Scientist: The target is a STAS/SEC14 domain-containing protein from Alphaproteobacteria.

Target sequence: MGLSGDLIVARVRGSLTEEEVAIAQQQVLLLLDQTQGSQVLYDVLEMEPPSINLTLAQREHSDQLYRKGVRIAILVPDTRTAFLARLAFGQGDYRVIYNDLAEAIAWLTHGEAK

Starting minibinder: DDRDRRRYRREERRLRRSLRRLRRLVRELERRGRGSPALLAYLRDRIARILEMMRALKKGKKPKPKPRIIIINPGFGNFWVYYANYPDFQ

In silico complex, binder last:
């Protein structure tokens, strides 16, 4: 299994502001550079449903993530959040995974080239 | 009414499946001596939360809200924590 200390987990419970999205994504990008990481998990199982504005704020950061060539899993609690996650991340190397953290870890660690 | 019972059974099955799979994952990581302490702590916290959610579901209640968090953690890396419903946290 490819699970070491290189997996970056961004875990959210509750609501986020657009500023908090920007700060969180800057931290994800910084840690990817510092650790040479190739895997990010966005755990939003307990996040309040995002607004359209929050979705668009996340979209602005997605291109930077894709340029780093990382694999992304988005762990969502329901179909509405899954839909919004797909809008936020657009076209890229990510997977939306419903309520199953073990599946998310398995996909993130299941060896495609970094 | 029948719709509510079907929704309850689906949610319960989903939680039980997730719990079983997470417990298996933790056991596998521990057996192989793999997984950082932070990753194992995260997985165990999720297990505890699922158990809480199952208890609430059995009582016909929503799970108790937890404080807001934003955690960005590369194992024992830096992270941020914010609280929305817990004013006395430090």
């Amino acid at each position: 299994m490819g699970l070491s200390g290189d997996l970056i987990v961004a875990r959210v419970r509750g609501s986020l502001t657009e500023e908090e999205v920007a700060i969180a994504q800057q931290q994800v990008l910084l840690l990817l550079d510092q650790t040479q990481g190739s895997q990010v998990l966005y755990d939003v199982l307990e996040m309040e449903p995002p607004s359209i504005n929050l979705t668009l704020a996340q979209r602005e950061h997605s291109d930077q993530l894709y340029r780093k060539g990382v694999r992304i899993a988005i762990l969502v609690p329901d179909t509405r959040t899954a839909f919004l996650a797909r809008l936020a991340f657009g076209q890229g190397d990510y997977r939306v995974i419903y309520n199953d953290l073990a599946e998310a870890i398995a996909w993130l660690t299941h060896g495609e080239a970094k | 009414d029948d719709r509510d019972r079907r929704r309850y059974r689906r949610e319960e099955r989903r939680l039980r499946r997730s719990l079983r799979r997470l417990r298996r994952l933790v056991r596998e990581l521990e057996r192989r001596g793999r997984g950082s302490p932070a990753l194992l702590a995260y997985l165990r916290d999720r297990i505890a939360r699922i158990l809480e959610m199952m208890r609430a579901l059995k009582k016909g209640k929503k799970p108790k809200p937890k404080p807001r968090i934003i955690i960005i953690n590369p194992g024992f890396g830096n992270f941020w924590v914010y609280y929305a419903n817990y004013p006395d946290f430090q």

Colleague: All structures and effects on binding discussed here are computed predictions, not measurements.

Scientist: What does I70L+I72L do in the binder's first strand?

Colleague: Predicted binding is far weaker. I70 lay against target L16 and E20, and I72 against A10, A24, Q27, V28 and L31. With the leucines, no reliable complex emerges. Isoleucine's branching near the backbone favors strands, so leucine may support this pairing less well, though either mutation could be responsible.

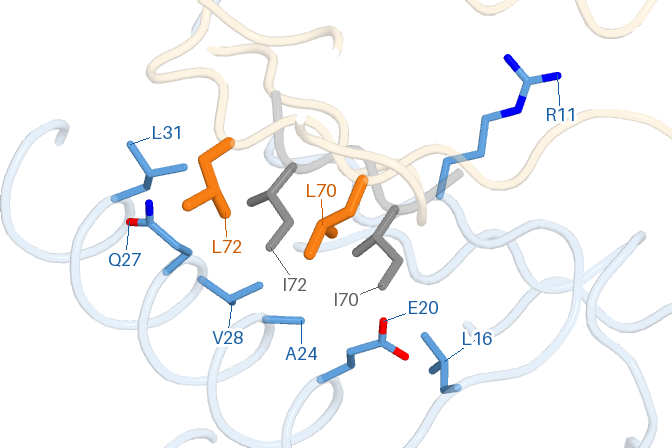
I70L+I72L overlaid on the earlier pose near target L16, E20, A24 and V28, with old side chains gray, new ones orange and target residues blue. Only one of the repeated predictions is pictured each time, with dashes for its possible hydrogen bonds; some don't hold up in repeat predictions, and the text doesn't count them.

Scientist: And L39Q+D45P, in the second helix?

Colleague: The candidate ranks far worse, with no dependable placement. Binder L39 touched target L3, and D45 formed a salt bridge with target R11. Glutamine makes a greasy contact polar, while proline removes the charge and probably disrupts the helix.

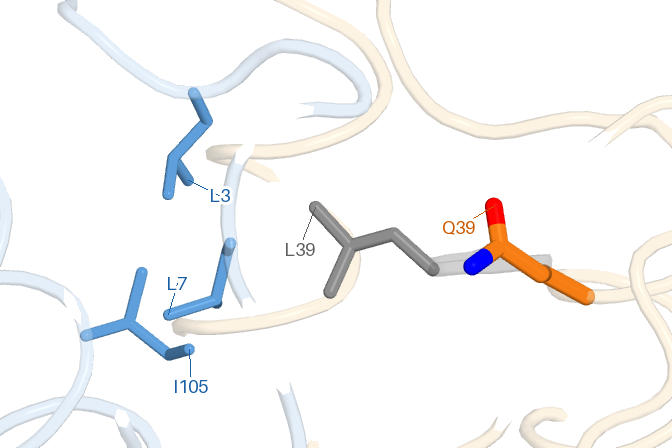
L39Q overlaid on the earlier pose beside target L3, L7 and I105.

Scientist: How does L22Q+Y42S fare?

Colleague: Predicted affinity decreases sharply, and the pose becomes uncertain. L22, in the binder's first helix, rested on target L101 and A102. Y42, in the second, covered target V9, R11, L41 and L101 and hydrogen-bonded to D43. Glutamine is polar and serine much smaller, so the pair likely strips away hydrophobic packing.

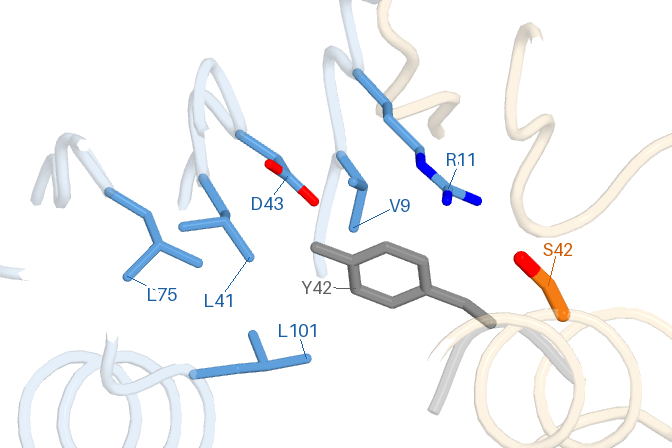
Y42S overlaid on the earlier pose among target V9, R11, L41, D43 and L101.

Scientist: What about R32E+R68E?

Colleague: Predicted binding is stronger, and this becomes the working design. Binder position 32 has no stable contact either way. R68, in the first strand, bonded to target E20 and the S15 backbone. E68 instead forms salt bridges with target R11 and R13 and pairs with the R13 backbone.

The strand slips by one residue, so binder I70 and I72 now pair with target R11 and V9. Binder D45 also reaches target R13, although S18 loses its bond to target N99. Matching those arginines with acids plausibly explains the gain, but the mutations are not separated.

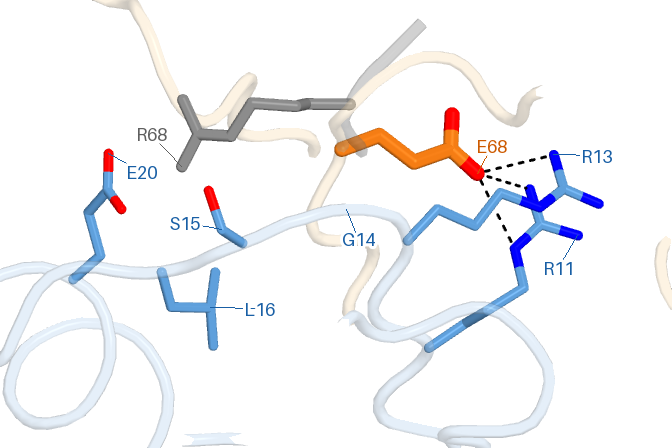
R68E with target R11, R13, S15 and E20.

Scientist: What happens with R46I+P65E?

Colleague: It ranks far worse, and no convincing pose remains. R46, in the binder's second helix, lay on target L45 and L101 and paired with E46. Loop residue P65 touched target R13 and E46. Isoleucine cannot make the salt bridge, and the new glutamate may repel target E46 or loosen the loop.

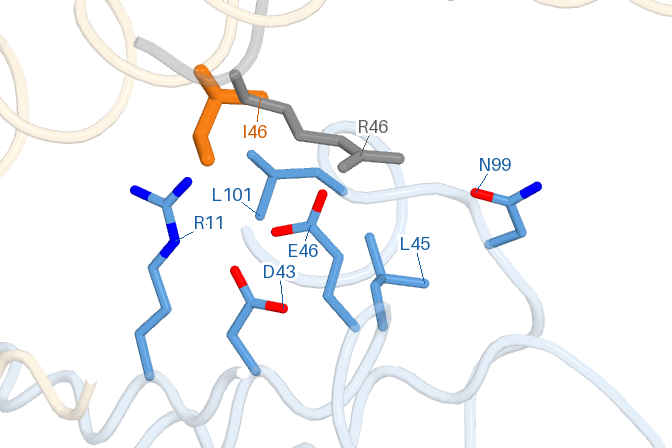
R46I near target L45, E46 and L101.

Scientist: And R14E+E68T?

Colleague: Predicted binding is greatly reduced. R14, in the binder's first helix, touched target N99, while E68 held target R11 and R13. Neither replacement keeps a lasting contact, and the binder shifts. Neutral threonine cannot form those salt bridges, a likely cause, though the charge reversal at 14 may contribute.

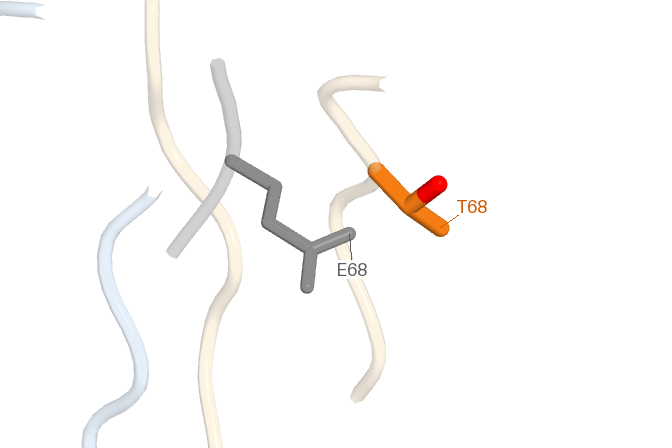
E68T with the old binder overlaid on the new pose and no target residue close enough to draw.

Scientist: Suppose the combination is Y42W+E68T?

Colleague: That is predicted to diminish binding severely, leaving no trustworthy pose. Binder 68 again loses its acid. Tryptophan is bulkier than Y42 and lacks the hydroxyl suited to target D43, but with E68T present its own effect is unknown.

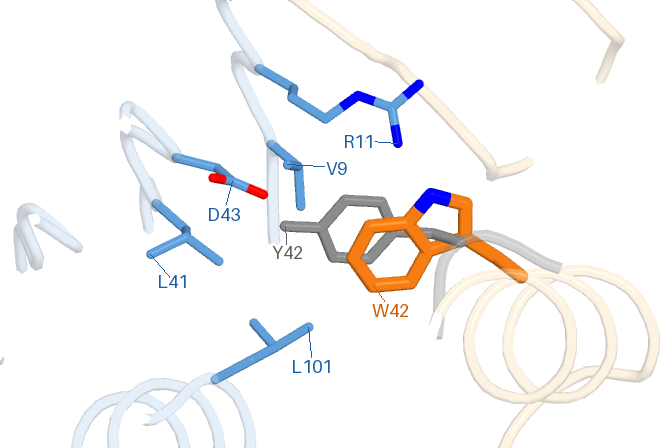
Y42W overlaid on the earlier pose among target V9, L41, D43 and L101.

Scientist: What does R49Q+I72A give?

Colleague: Much weaker predicted binding, without a settled pose. R49, in the binder's second helix, bridged to target E46, albeit near positive R13. I72 paired with and packed against target V9. Glutamine gives up the charge, and alanine offers less packing and less strand preference. Either loss might outweigh relieving the repulsion.

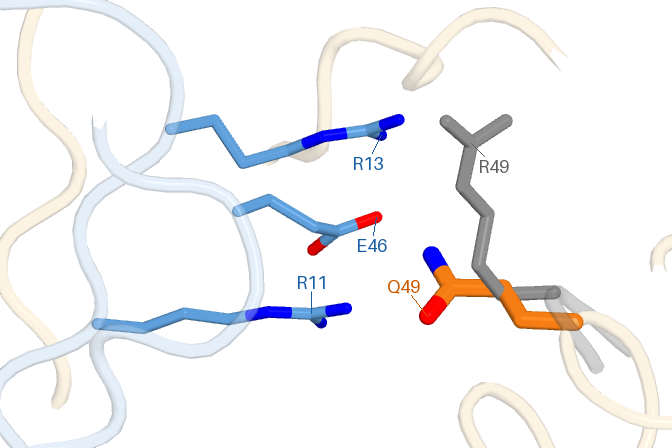
R49Q near target R11, R13 and E46.

Scientist: How about P74A+W80P, in the loop after the first strand?

Colleague: Predicted binding is improved, and both mutations enter the working design. Binder P74 only grazed target L7, whereas A74 makes a backbone hydrogen bond with it. Unlike proline, alanine has a backbone NH to donate, which may extend the strand pairing. Binder N73 also gains contact with target I8. P80 gives up the tryptophan's contact with target Q27, which appears dispensable.

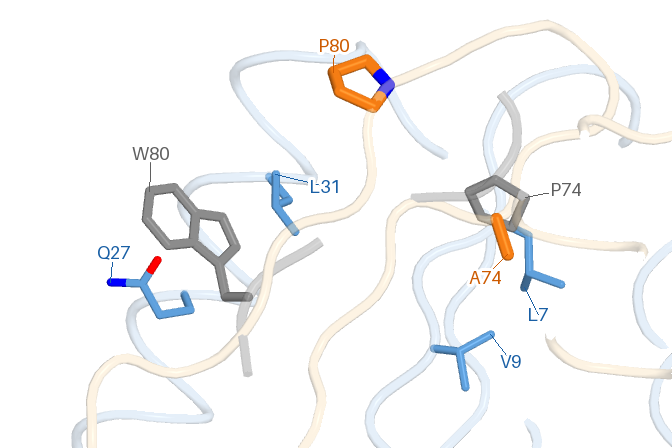
P74A+W80P with target L7, V9, Q27 and L31.

Scientist: And L25F+F79W?

Colleague: Predicted binding is essentially unchanged, so the working design stays. In the binder's first helix, F25 touches target A102 and I105 just as leucine did. In the loop, W79 loses the phenylalanine's contact with target D6. The extra bulk seems to add little.

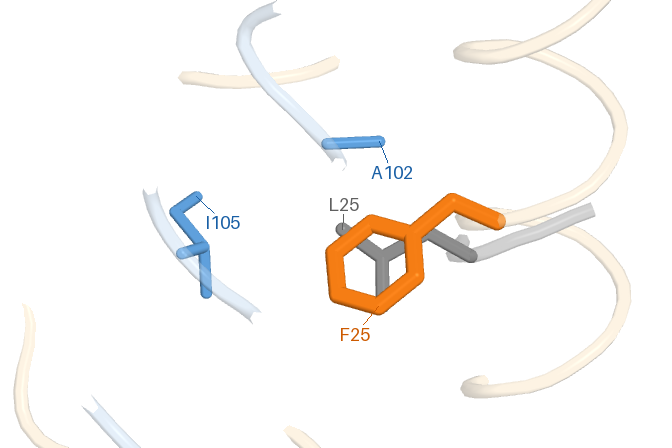
L25F against target A102 and I105.

Scientist: What is the result of L39Q+L43M, both in the second helix?

Colleague: The candidate ranks far worse. Binder L39 only brushed target L7, and Q39 lies against L3. L43 packed on target L101, but M43 merely skims that area. The first helix also loses contacts with target N99, A102 and I105. A polar residue and a more flexible one probably seat the helices less well on this hydrophobic surface.

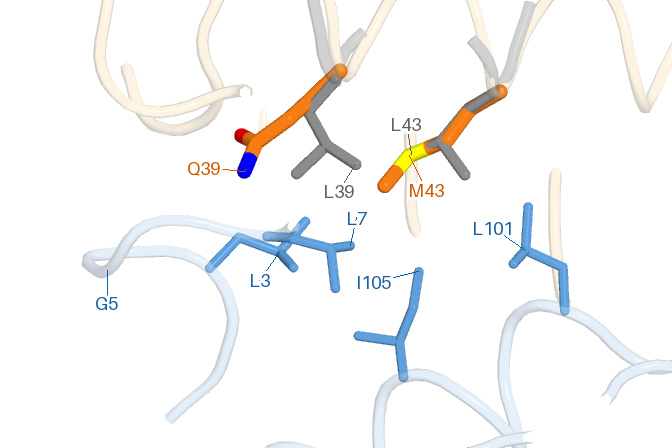
L39Q+L43M near target L3, L7, L101 and I105.

Scientist: What about L39F+I70L?

Colleague: Predicted affinity increases, making this the working design. Binder F39 reaches target L7, V9 and I105, seemingly filling space that leucine left open. L70 keeps its backbone bond to target R11 and adds side-chain packing there, so either mutation may help. I70L also appeared in a much poorer candidate, but alongside I72L and before the strand slipped.

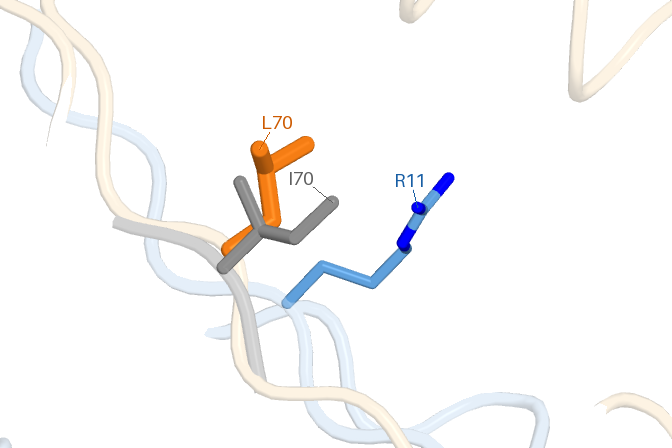
I70L beside target R11.

Scientist: And D45Y+E68Q?

Colleague: Predicted binding is reduced. Both binder acids formed salt bridges with target R11 and R13. Y45 now lies against R11 and hydrogen-bonds to target R13 and E46, while Q68 hydrogen-bonds to the arginines. Binder F39 and L43 also lose some packing. Despite new salt bridges elsewhere, neutral partners appear to serve these arginines less well.

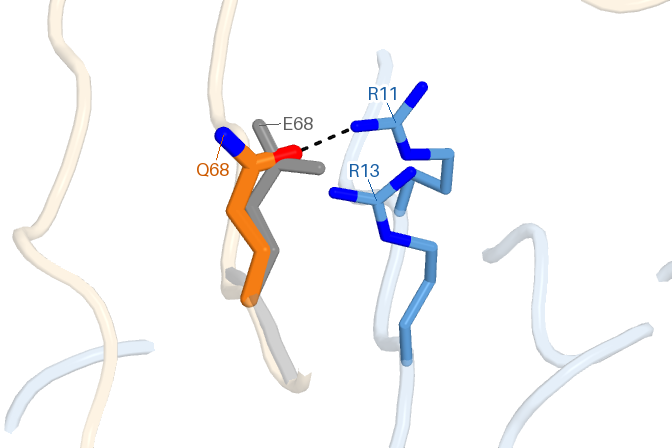
E68Q with target R11 and R13.

Scientist: How do the loop mutations P67R+F79I compare?

Colleague: They rank about the same and are not kept. Binder P67 hardly met target R13 and G14, while R67 gains a salt bridge to E20 and a hydrogen bond to the S15 backbone. I79 touches target T35 and Q36 as phenylalanine did. The contacts don't explain why the added bonds bring no gain.

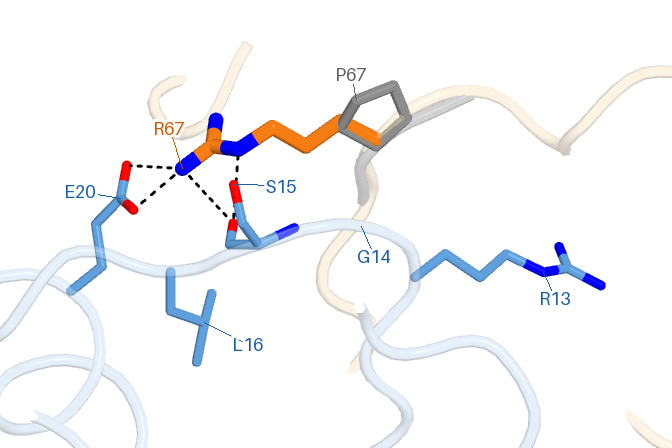
P67R near target R13, G14, S15 and E20.

Scientist: What does L43F+R46L do in the second helix?

Colleague: Predicted affinity decreases steeply. Binder F43 still touches target L101, and L46 still touches L45 and L101, so the local contacts don't explain it. Elsewhere, binder F39, N73 and A74 lose contacts with target V9, T35 and D6, respectively. The larger ring at 43 might disturb the fit, but that is conjecture.

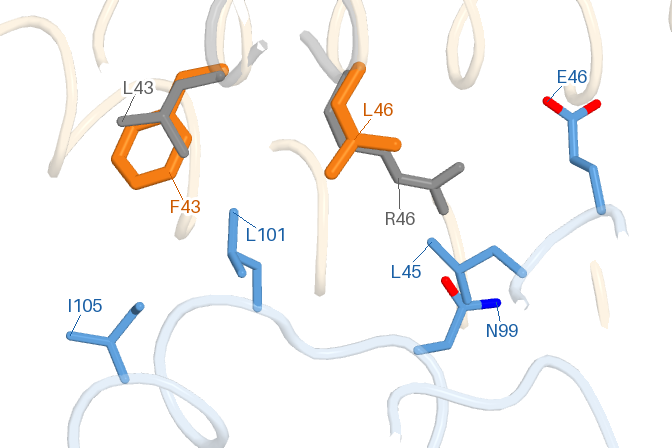
L43F+R46L near target L45, E46 and L101.

Scientist: And F39I+Y42N?

Colleague: Predicted binding is far weaker. Binder I39 only skims target I105, giving up the ring's packing on L7 and V9. N42 hydrogen-bonds to target R11 but loses the tyrosine's packing and its bond to D43. Binder I72 and A74 lose contacts too. The smaller side chains probably leave this surface poorly covered.

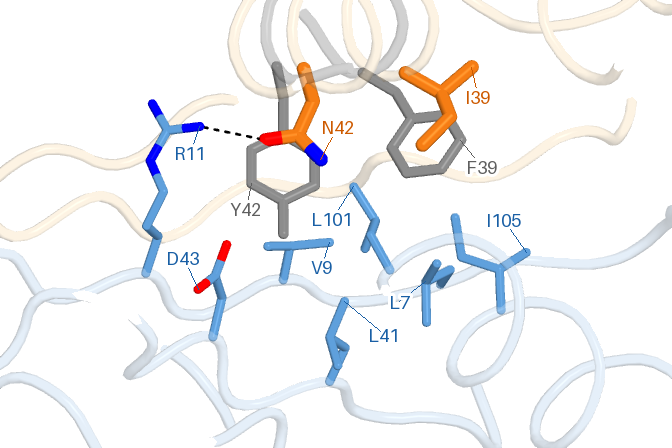
F39I+Y42N among target L7, V9, R11, D43, L101 and I105.

Scientist: What about K64E+F79I, both in loops?

Colleague: Predicted binding is about the same, so neither is adopted. Binder E64 loses the lysine's salt bridge with target E48, and I79 keeps target T35 but not Q36. These contacts seem to matter little.

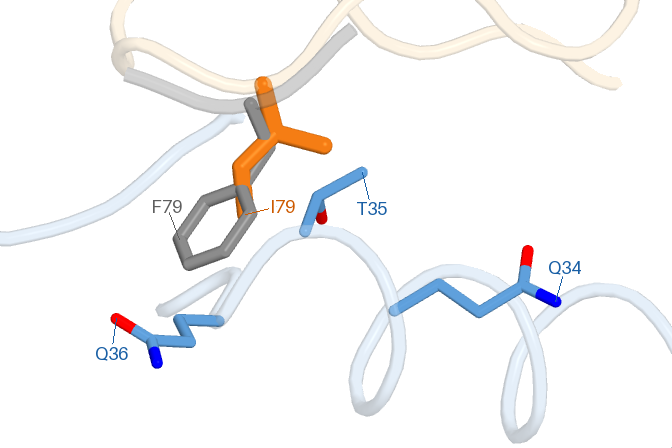
F79I near target Q34, T35 and Q36.

Scientist: How does R46S+E68D rank?

Colleague: About level with the working design, which stays. Binder S46 loses the packing on target L45 and scarcely reaches L101. The shorter D68 keeps the salt bridge to target R11 and the backbone bond to R13, but loses the R13 salt bridge. Keeping an acid here may suffice. Arginine at 46 also looks dispensable, so its loss alone is unlikely to explain the R46L candidate.

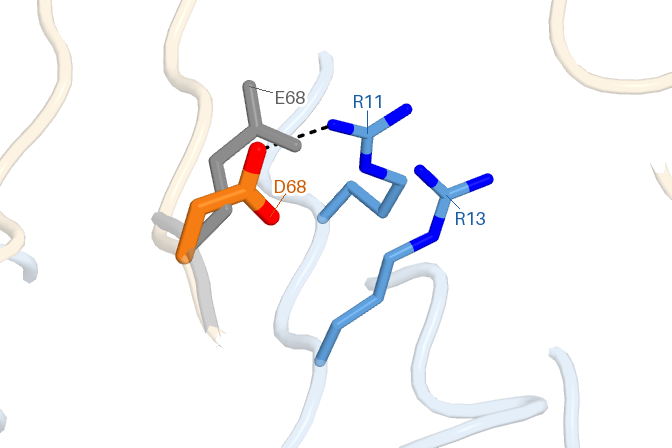
E68D with target R11 and R13.

Scientist: And F79M+Y82M?

Colleague: Predicted binding is again unchanged. Binder F79 lay on target T35 and Q36, and M79 just brushes Q36. Y82, in the binder's second strand, touched target L31, while M82 makes no persistent contact. Neither ring appears essential.

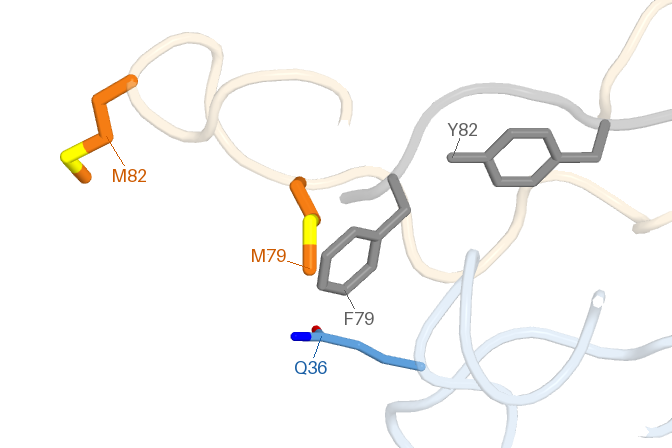
F79M+Y82M with the old binder overlaid on the new pose, near target Q36.

Scientist: Which design is best overall?

Colleague: The one carrying R32E+R68E, P74A+W80P and L39F+I70L. It ranks far better than the start, and its predicted interface is confident.

Final sequence: DDRDRRRYRREERRLRRSLRRLRRLVRELEREGRGSPAFLAYLRDRIARILEMMRALKKGKKPKPKPEILIINAGFGNFPVYYANYPDFQ

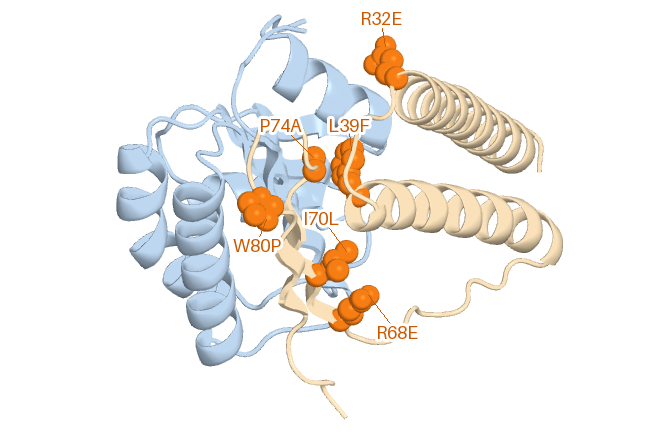
The final complex, with the target pale blue, the binder pale orange and side chains that differ from the start as orange spheres.

Scientist: So what does this target want from a binder?

Colleague: Mutations came in pairs, so individual roles are inferred. The predictions favor a strand whose backbone pairs with target R13, R11, V9 and L7, through binder 68, 70, 72 and 74. That suggests hydrophobic side chains along 69 to 72 and a residue with a free backbone NH at 74. They also favor acids at binder 45 and 68, facing target R11 and R13.

The helices should cover the hydrophobic surface around target L7, V9, L101 and I105, with phenylalanine at binder 39, tyrosine at 42 also bonding to target D43, and leucines at 22 and 43. Binder R49 may help by pairing with target E46, while 25, 64, 67, 79 and 82 look tolerant.

The predictions disfavor candidates that neutralize the acids, put proline in the second helix, shrink 72, replace L43, or make 39 and 42 smaller or more polar.